The target is a resolvase/invertase-type recombinase catalytic domain-containing protein from Bacillota.

Target sequence: METSKVFIYCRVLSEEARSLLEYQEDVLREYADILDIEVFAVAREIGSGKHFGSRGMEKLIYYVVNEKVNLIFVYDKTRICIYDELFAEFKMLCDKHDVLIVTMDELKLLYDKNLFLGHDE

Starting nanobody, numbered sequentially along the chain: QVQLQESGGGLVQPGGSLRLSCAASGFTVSSYNMYWVRQAPEKGLEWVSHIRSKSGTIYYKDSVKGRFTVSRDNAKNTLYLQMNSLKPEDAAQYYCAKVEILLTGYFTVSLSRGQGTQVTVSS

All structures and outcomes here are computed predictions, with no confirmation by experiment.

## Proline in CDR3

What does V99P do to the binder's CDR3, where V99 rests against target L115?

The variant is predicted to bind worse than the starting design, which remains the baseline. No reliable pose emerges, so contacts cannot explain the result, though proline may restrict the loop's backbone unfavorably.

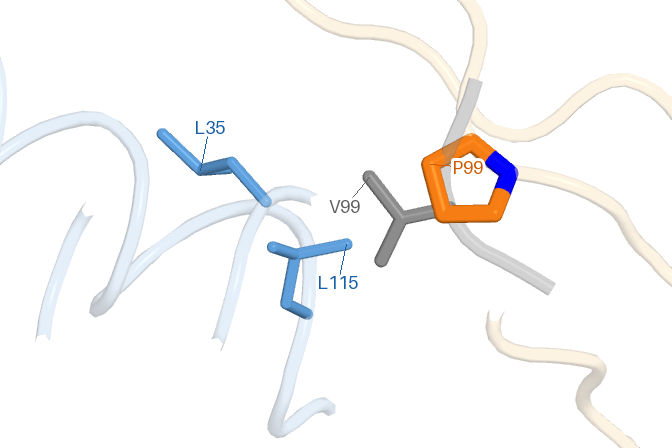
V99P near target L35 and L115, with the old side chain gray, the new one orange and target residues blue. The close-ups each come from a single predicted structure, whose polar contacts are dashed; some don't hold up in repeat predictions, and the text doesn't count them.

## Positions 101 and 106

In CDR3, I101 packs against target I37 and Y106 grazes target L100. How does I101V+Y106E fare?

It is predicted to bind better and becomes the baseline. V101 and E106 keep the same partners, so the contacts reveal neither the reason nor which replacement matters.

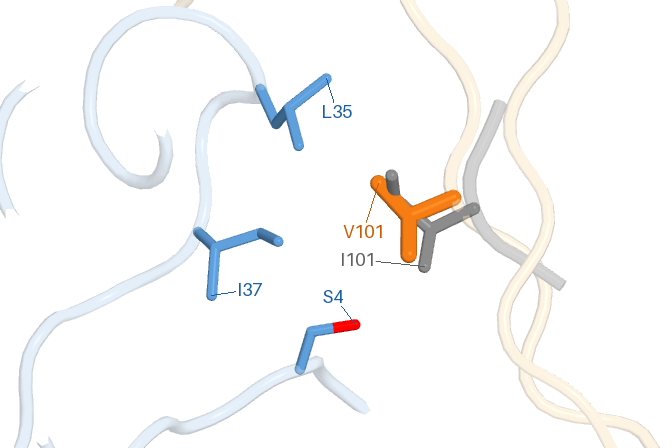
I101V beside target S4, L35 and I37.

## A ring at 106

Binder E106 only brushes target L100. Does E106F make a difference?

Predicted binding is about the same, and E106 stays. Phenylalanine makes equally marginal contact, suggesting that this position is too peripheral for charge or hydrophobicity to count for much.

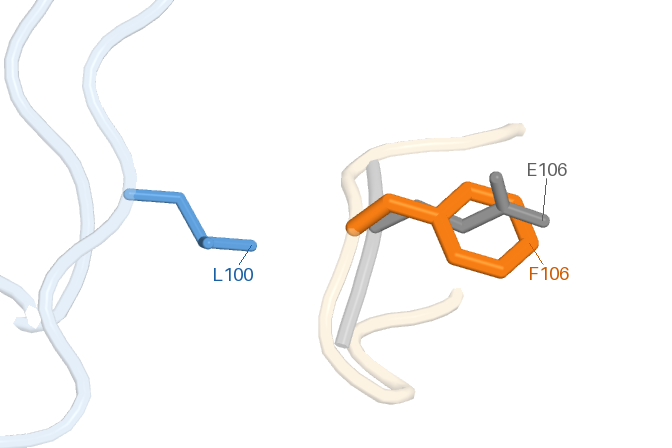
E106F next to target L100.

## Positions 32 and 50

What comes of Y32K+H50T, when Y32 in CDR1 lies against target D36 and H50 in CDR2 just reaches target E121?

The pair is predicted to bind better, and both replacements carry forward. K32 still meets target D36, while T50 grazes target L117. A positive lysine plausibly suits the acidic aspartate, but this variant does not separate the two effects.

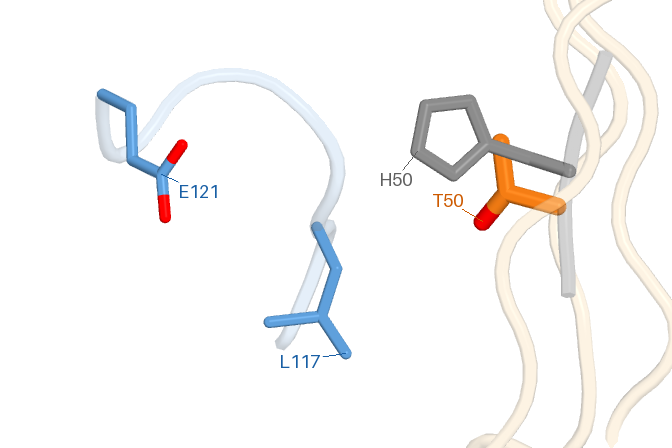
H50T with target L117 and E121.

## Leucines in CDR3

Binder V101 touches target I37, and binder F107 spreads across target L35, I37, L71, V102, L107 and L110. What happens with V101L+F107L?

This variant is predicted to bind better and takes over as the baseline. L101 reaches target L35 as well as I37, while the binder's L107 keeps to target V102 and L110. Binder V109 gains packing against target L110 and N114, and binder L103 leaves target S4. The leucines may share this hydrophobic patch more comfortably than valine and a bulky ring do.

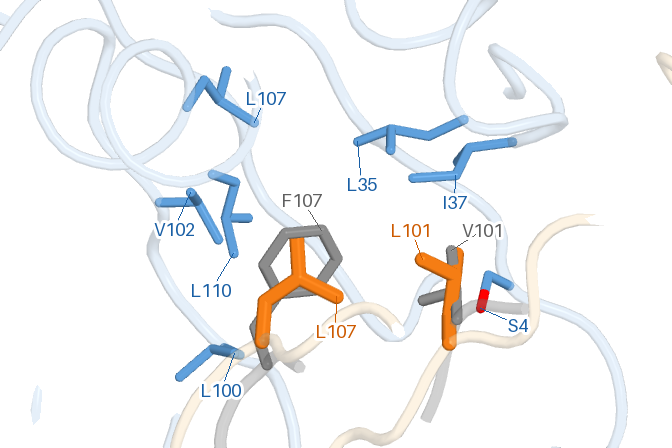
V101L+F107L among target residues including L35, I37, V102 and L110.

## Polar residues in CDR1 and CDR2

Binder N33 hydrogen-bonds to target D36 and to the backbone of target D33 and I34, while binder R52 forms salt bridges with target E30 and D33. How does the complex respond to N33Q+R52N?

The variant is predicted to bind far worse and is set aside. The pose shifts, Q33 merely skims target I34, N52 has no lasting partner, and binder L101 loses target L35. Glutamine is probably too long for the hydrogen-bond network, and asparagine lacks arginine's charge and reach. Either or both could be responsible.

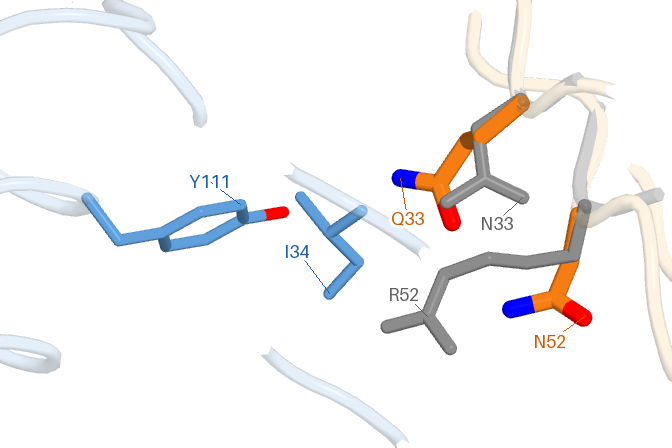
N33Q+R52N near target I34 and Y111, with the old binder laid onto the new pose.

## Positions 31 and 59

S31 in CDR1 lightly touches target D36, and Y59 in CDR2 leans on target H119. What does the added bulk of S31M+Y59W do?

With these replacements the nanobody is predicted to bind worse, so neither is kept. M31 and W59 make much the same contacts as before, while binder Y35 loses target F116. The larger side chains may disturb nearby packing without adding any of their own.

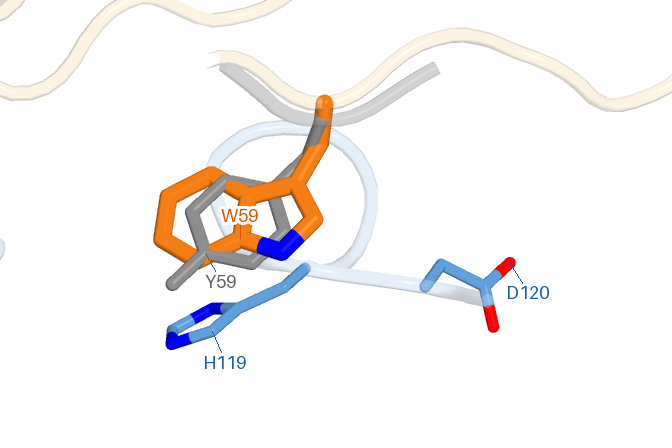
Y59W beside target H119 and D120.

## Histidine at 50

Binder T50 now sits at the edge of target F116. What follows from T50H, which restores the starting residue?

The result is predicted to bind better, and H50 joins the baseline. Histidine itself holds no steady target contact. Binder V99, V109 and L111 gain packing against target L115, while binder Y35 and L111 leave target F116 and binder L107 leaves target V102. The benefit therefore looks indirect, perhaps through CDR3 settling around target L115. It also hints that Y32K drives the earlier paired gain, although the backgrounds differ.

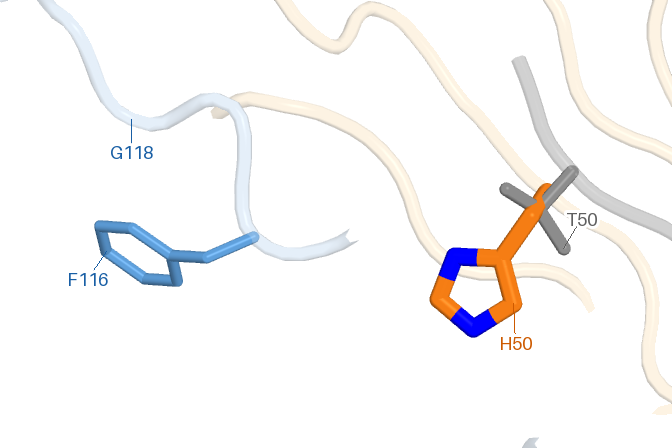
T50H near target F116 and G118.

## Phenylalanine at 107

The binder's L107 packs against target L110. How does bringing back the starting ring with L107F compare?

It is predicted to bind worse, so leucine stays. F107 reaches target L35, I37, L71, V102 and L110, but binder L101 loses target L35 and binder L103 loses target N70. The ring seems to compete with its neighbors, so broader contact by one residue need not improve the whole loop's fit.

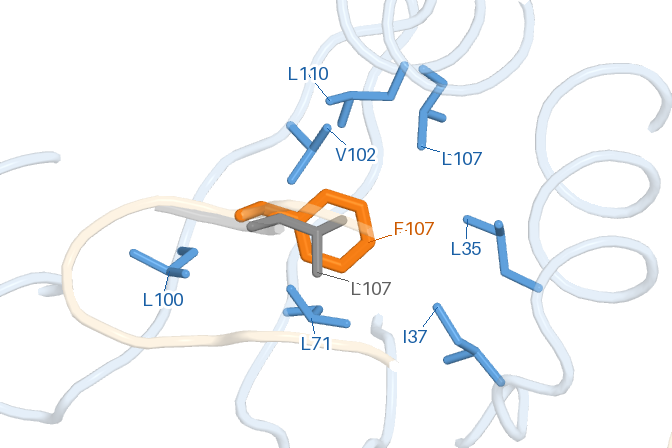
L107F among target residues including L35, I37, L71, V102 and L110.

## Positions 99 and 105

In CDR3, V99 sits against target L35 and L115, and G105 skims target L100. What is the effect of V99W+G105N?

The baseline holds, as this pair is predicted to bind worse. W99 hydrogen-bonds to the backbone of target I34 and packs against target L35 and N114, while N105 stays peripheral. Binder W47 gains target H119, but binder L101 loses target L35 and binder V109 loses packing with target N114 and L115. Tryptophan may crowd the patch, though losing glycine's flexibility could also contribute.

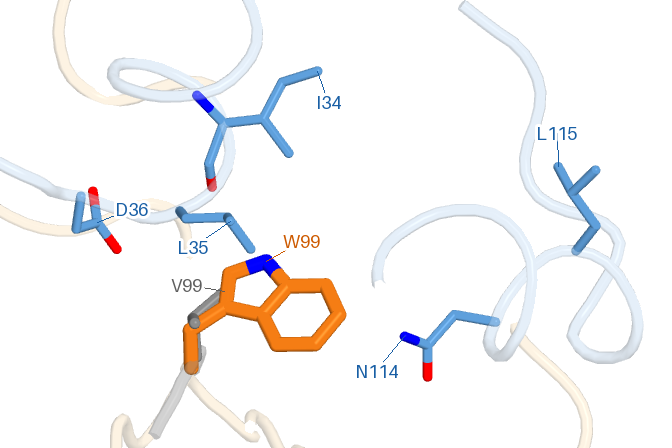
V99W with target I34, L35, D36, N114 and L115.

## Positions 106 and 110

Does E106Y+S110T matter in CDR3, where E106 grazes target L100 and S110 has no regular target partner?

The variant is predicted to bind about as well as the baseline and is not adopted. Y106 hardly meets target L100 and T110 stays unengaged, although binder W47 picks up target H119. Both positions appear tolerant of these replacements.

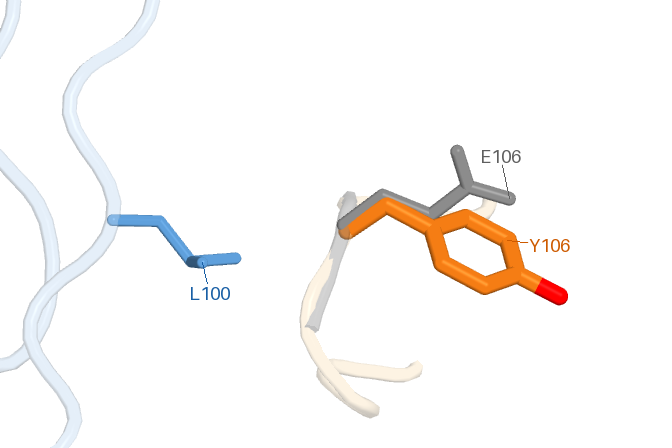
E106Y next to target L100.

## Charge in CDR3

Neither E100 nor T104 of the binder makes steady contact with the target. What if E100Q+T104R makes the loop more positive?

Predicted binding is essentially unchanged, and the baseline stands. Q100 and R104 also find no lasting partner, so their charge probably has little bearing on the interface.

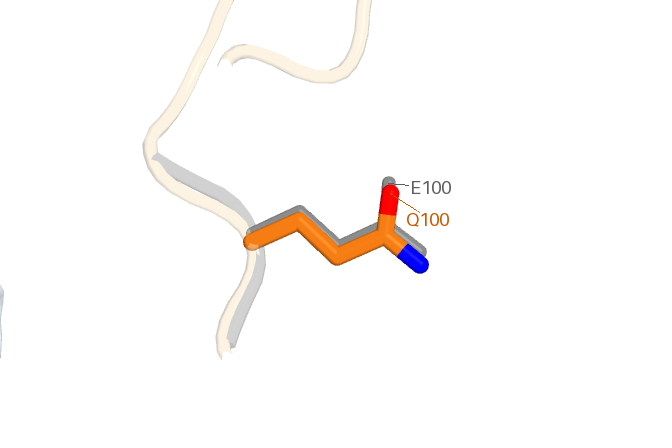
E100Q, with no target residue close enough to be drawn.

## Positions 54 and 109

K54 in CDR2 brushes target D33. V109 in CDR3 nestles among target L35, L110, N114 and L115, and its backbone hydrogen-bonds to that asparagine. Where does K54R+V109Q lead?

This variant is predicted to bind far worse and is dropped. In a shifted pose, R54 packs against target D33, while Q109 keeps target L110 and hydrogen-bonds to N114 but gives up L35 and L115. Binder H50 and Y59 gain target D120, and binder L111 gains target F116. However, target D36 loses its packing with binder K32 and a hydrogen bond from binder N33, and binder V99 leaves target L35. A polar amide among leucines is a likely cause, but K54R may share the blame.

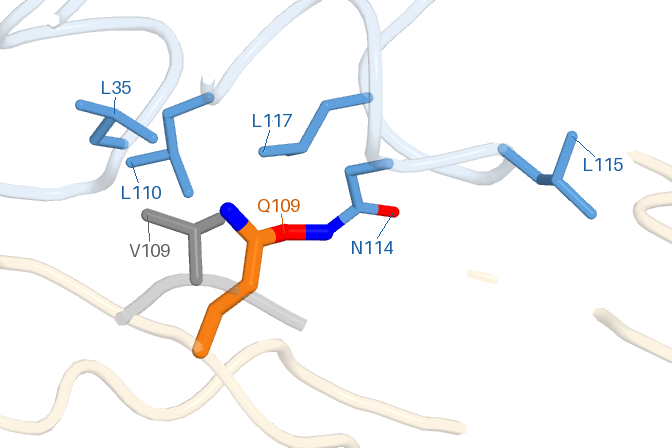
V109Q among target L35, L110, N114, L115 and L117.

## A ring at 111

How does L111F work out in CDR3, where L111 lies against target L115 and L117?

The nanobody is predicted to bind worse, so L111 is retained. F111 meets target F116 and L117 as the pose moves, binder V99 loses target L35 and L115, and binder V109 also loses target L35. The larger ring may lever the loop away from its seat.

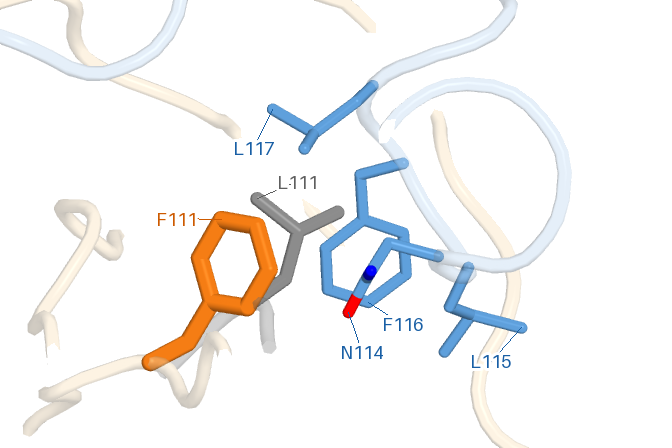
L111F beside target N114, L115, F116 and L117.

## An amide at 107

The binder's L107 rests on target L110. What about L107N, similar in size but polar?

It is predicted to bind far worse, and leucine remains. The model offers no dependable pose from which to read contacts. Asparagine would probably give up hydrogen bonds to water without finding substitutes on this hydrophobic surface.

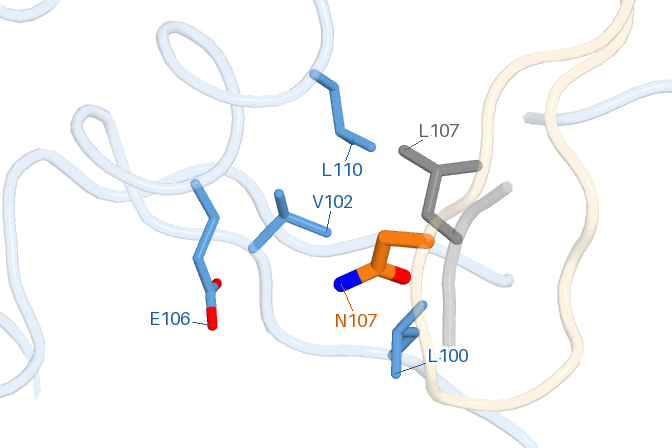
L107N with target L100, V102, E106 and L110.

## Positions 50 and 99

Binder H50 has no stable target contact, while binder V99 touches target L35 and L115. How does H50T+V99P behave?

The combination is predicted to bind worse and is not carried forward. T50 remains unengaged, and P99 trades valine's packing for faint contact with target I34 and D36. That loss is a plausible cause, though the earlier single replacements suggest that both could contribute.

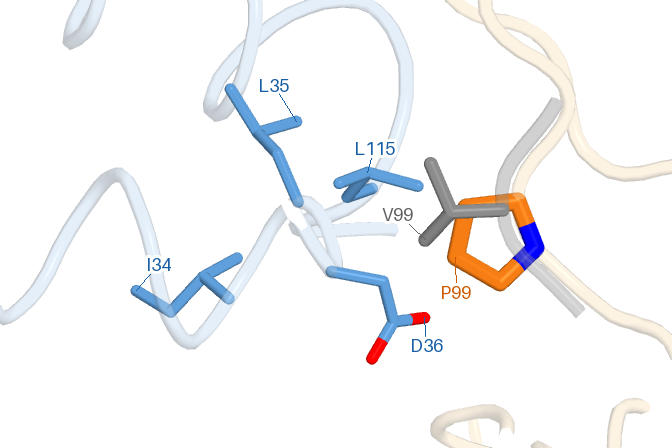
V99P near target I34, L35, D36 and L115.

## What the target asks of a binder

The best design overall carries Y32K+I101L+Y106E+F107L relative to the start. It is predicted to bind far better than the starting nanobody, with a confidently modelled interface.

Its sequence: QVQLQESGGGLVQPGGSLRLSCAASGFTVSSKNMYWVRQAPEKGLEWVSHIRSKSGTIYYKDSVKGRFTVSRDNAKNTLYLQMNSLKPEDAAQYYCAKVELLLTGELTVSLSRGQGTQVTVSS

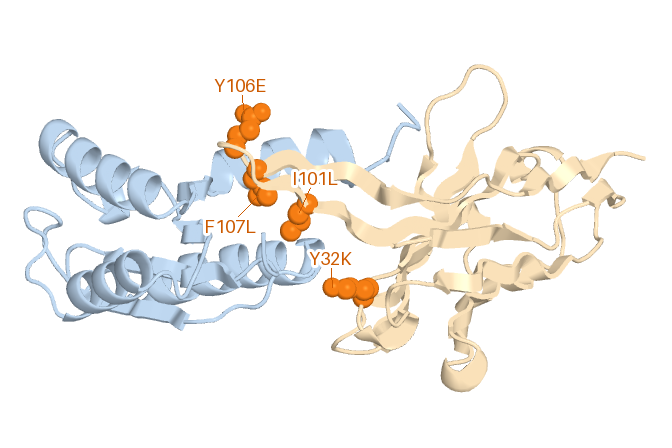
The whole final complex, with the target pale blue, the binder pale orange and side chains that differ from the start as orange spheres.

The predictions favor a CDR3 of moderately sized aliphatic side chains. Binder V99, L101, L103, L107, V109 and L111 together cover a hydrophobic surface that includes target L35, I37, L71, L100, L110, L115 and L117. Binder position 107 is the clearest case: alongside L101, leucine is preferred to both a larger ring and a polar amide.

At the target's acidic stretch, the favored design pairs binder R52 with target E30 and D33 and places binder K32 against target D36. Its short N33 hydrogen-bonds to target D36 and the nearby backbone. In the binder's framework, V37 and W47 meet target L117 and K61 pairs with target D120, although no variant tests these positions. Histidine is preferred to threonine at binder position 50, apparently indirectly, while 100, 104, 106 and 110 seem tolerant.

The predictions argue against proline at binder position 99, phenylalanine at 107 or 111, and asparagine at 107. With less certainty, because the replacements come in pairs, they also discourage tryptophan at 99, glutamine at 109, extra bulk at 31 and 59, and disturbing N33 and R52.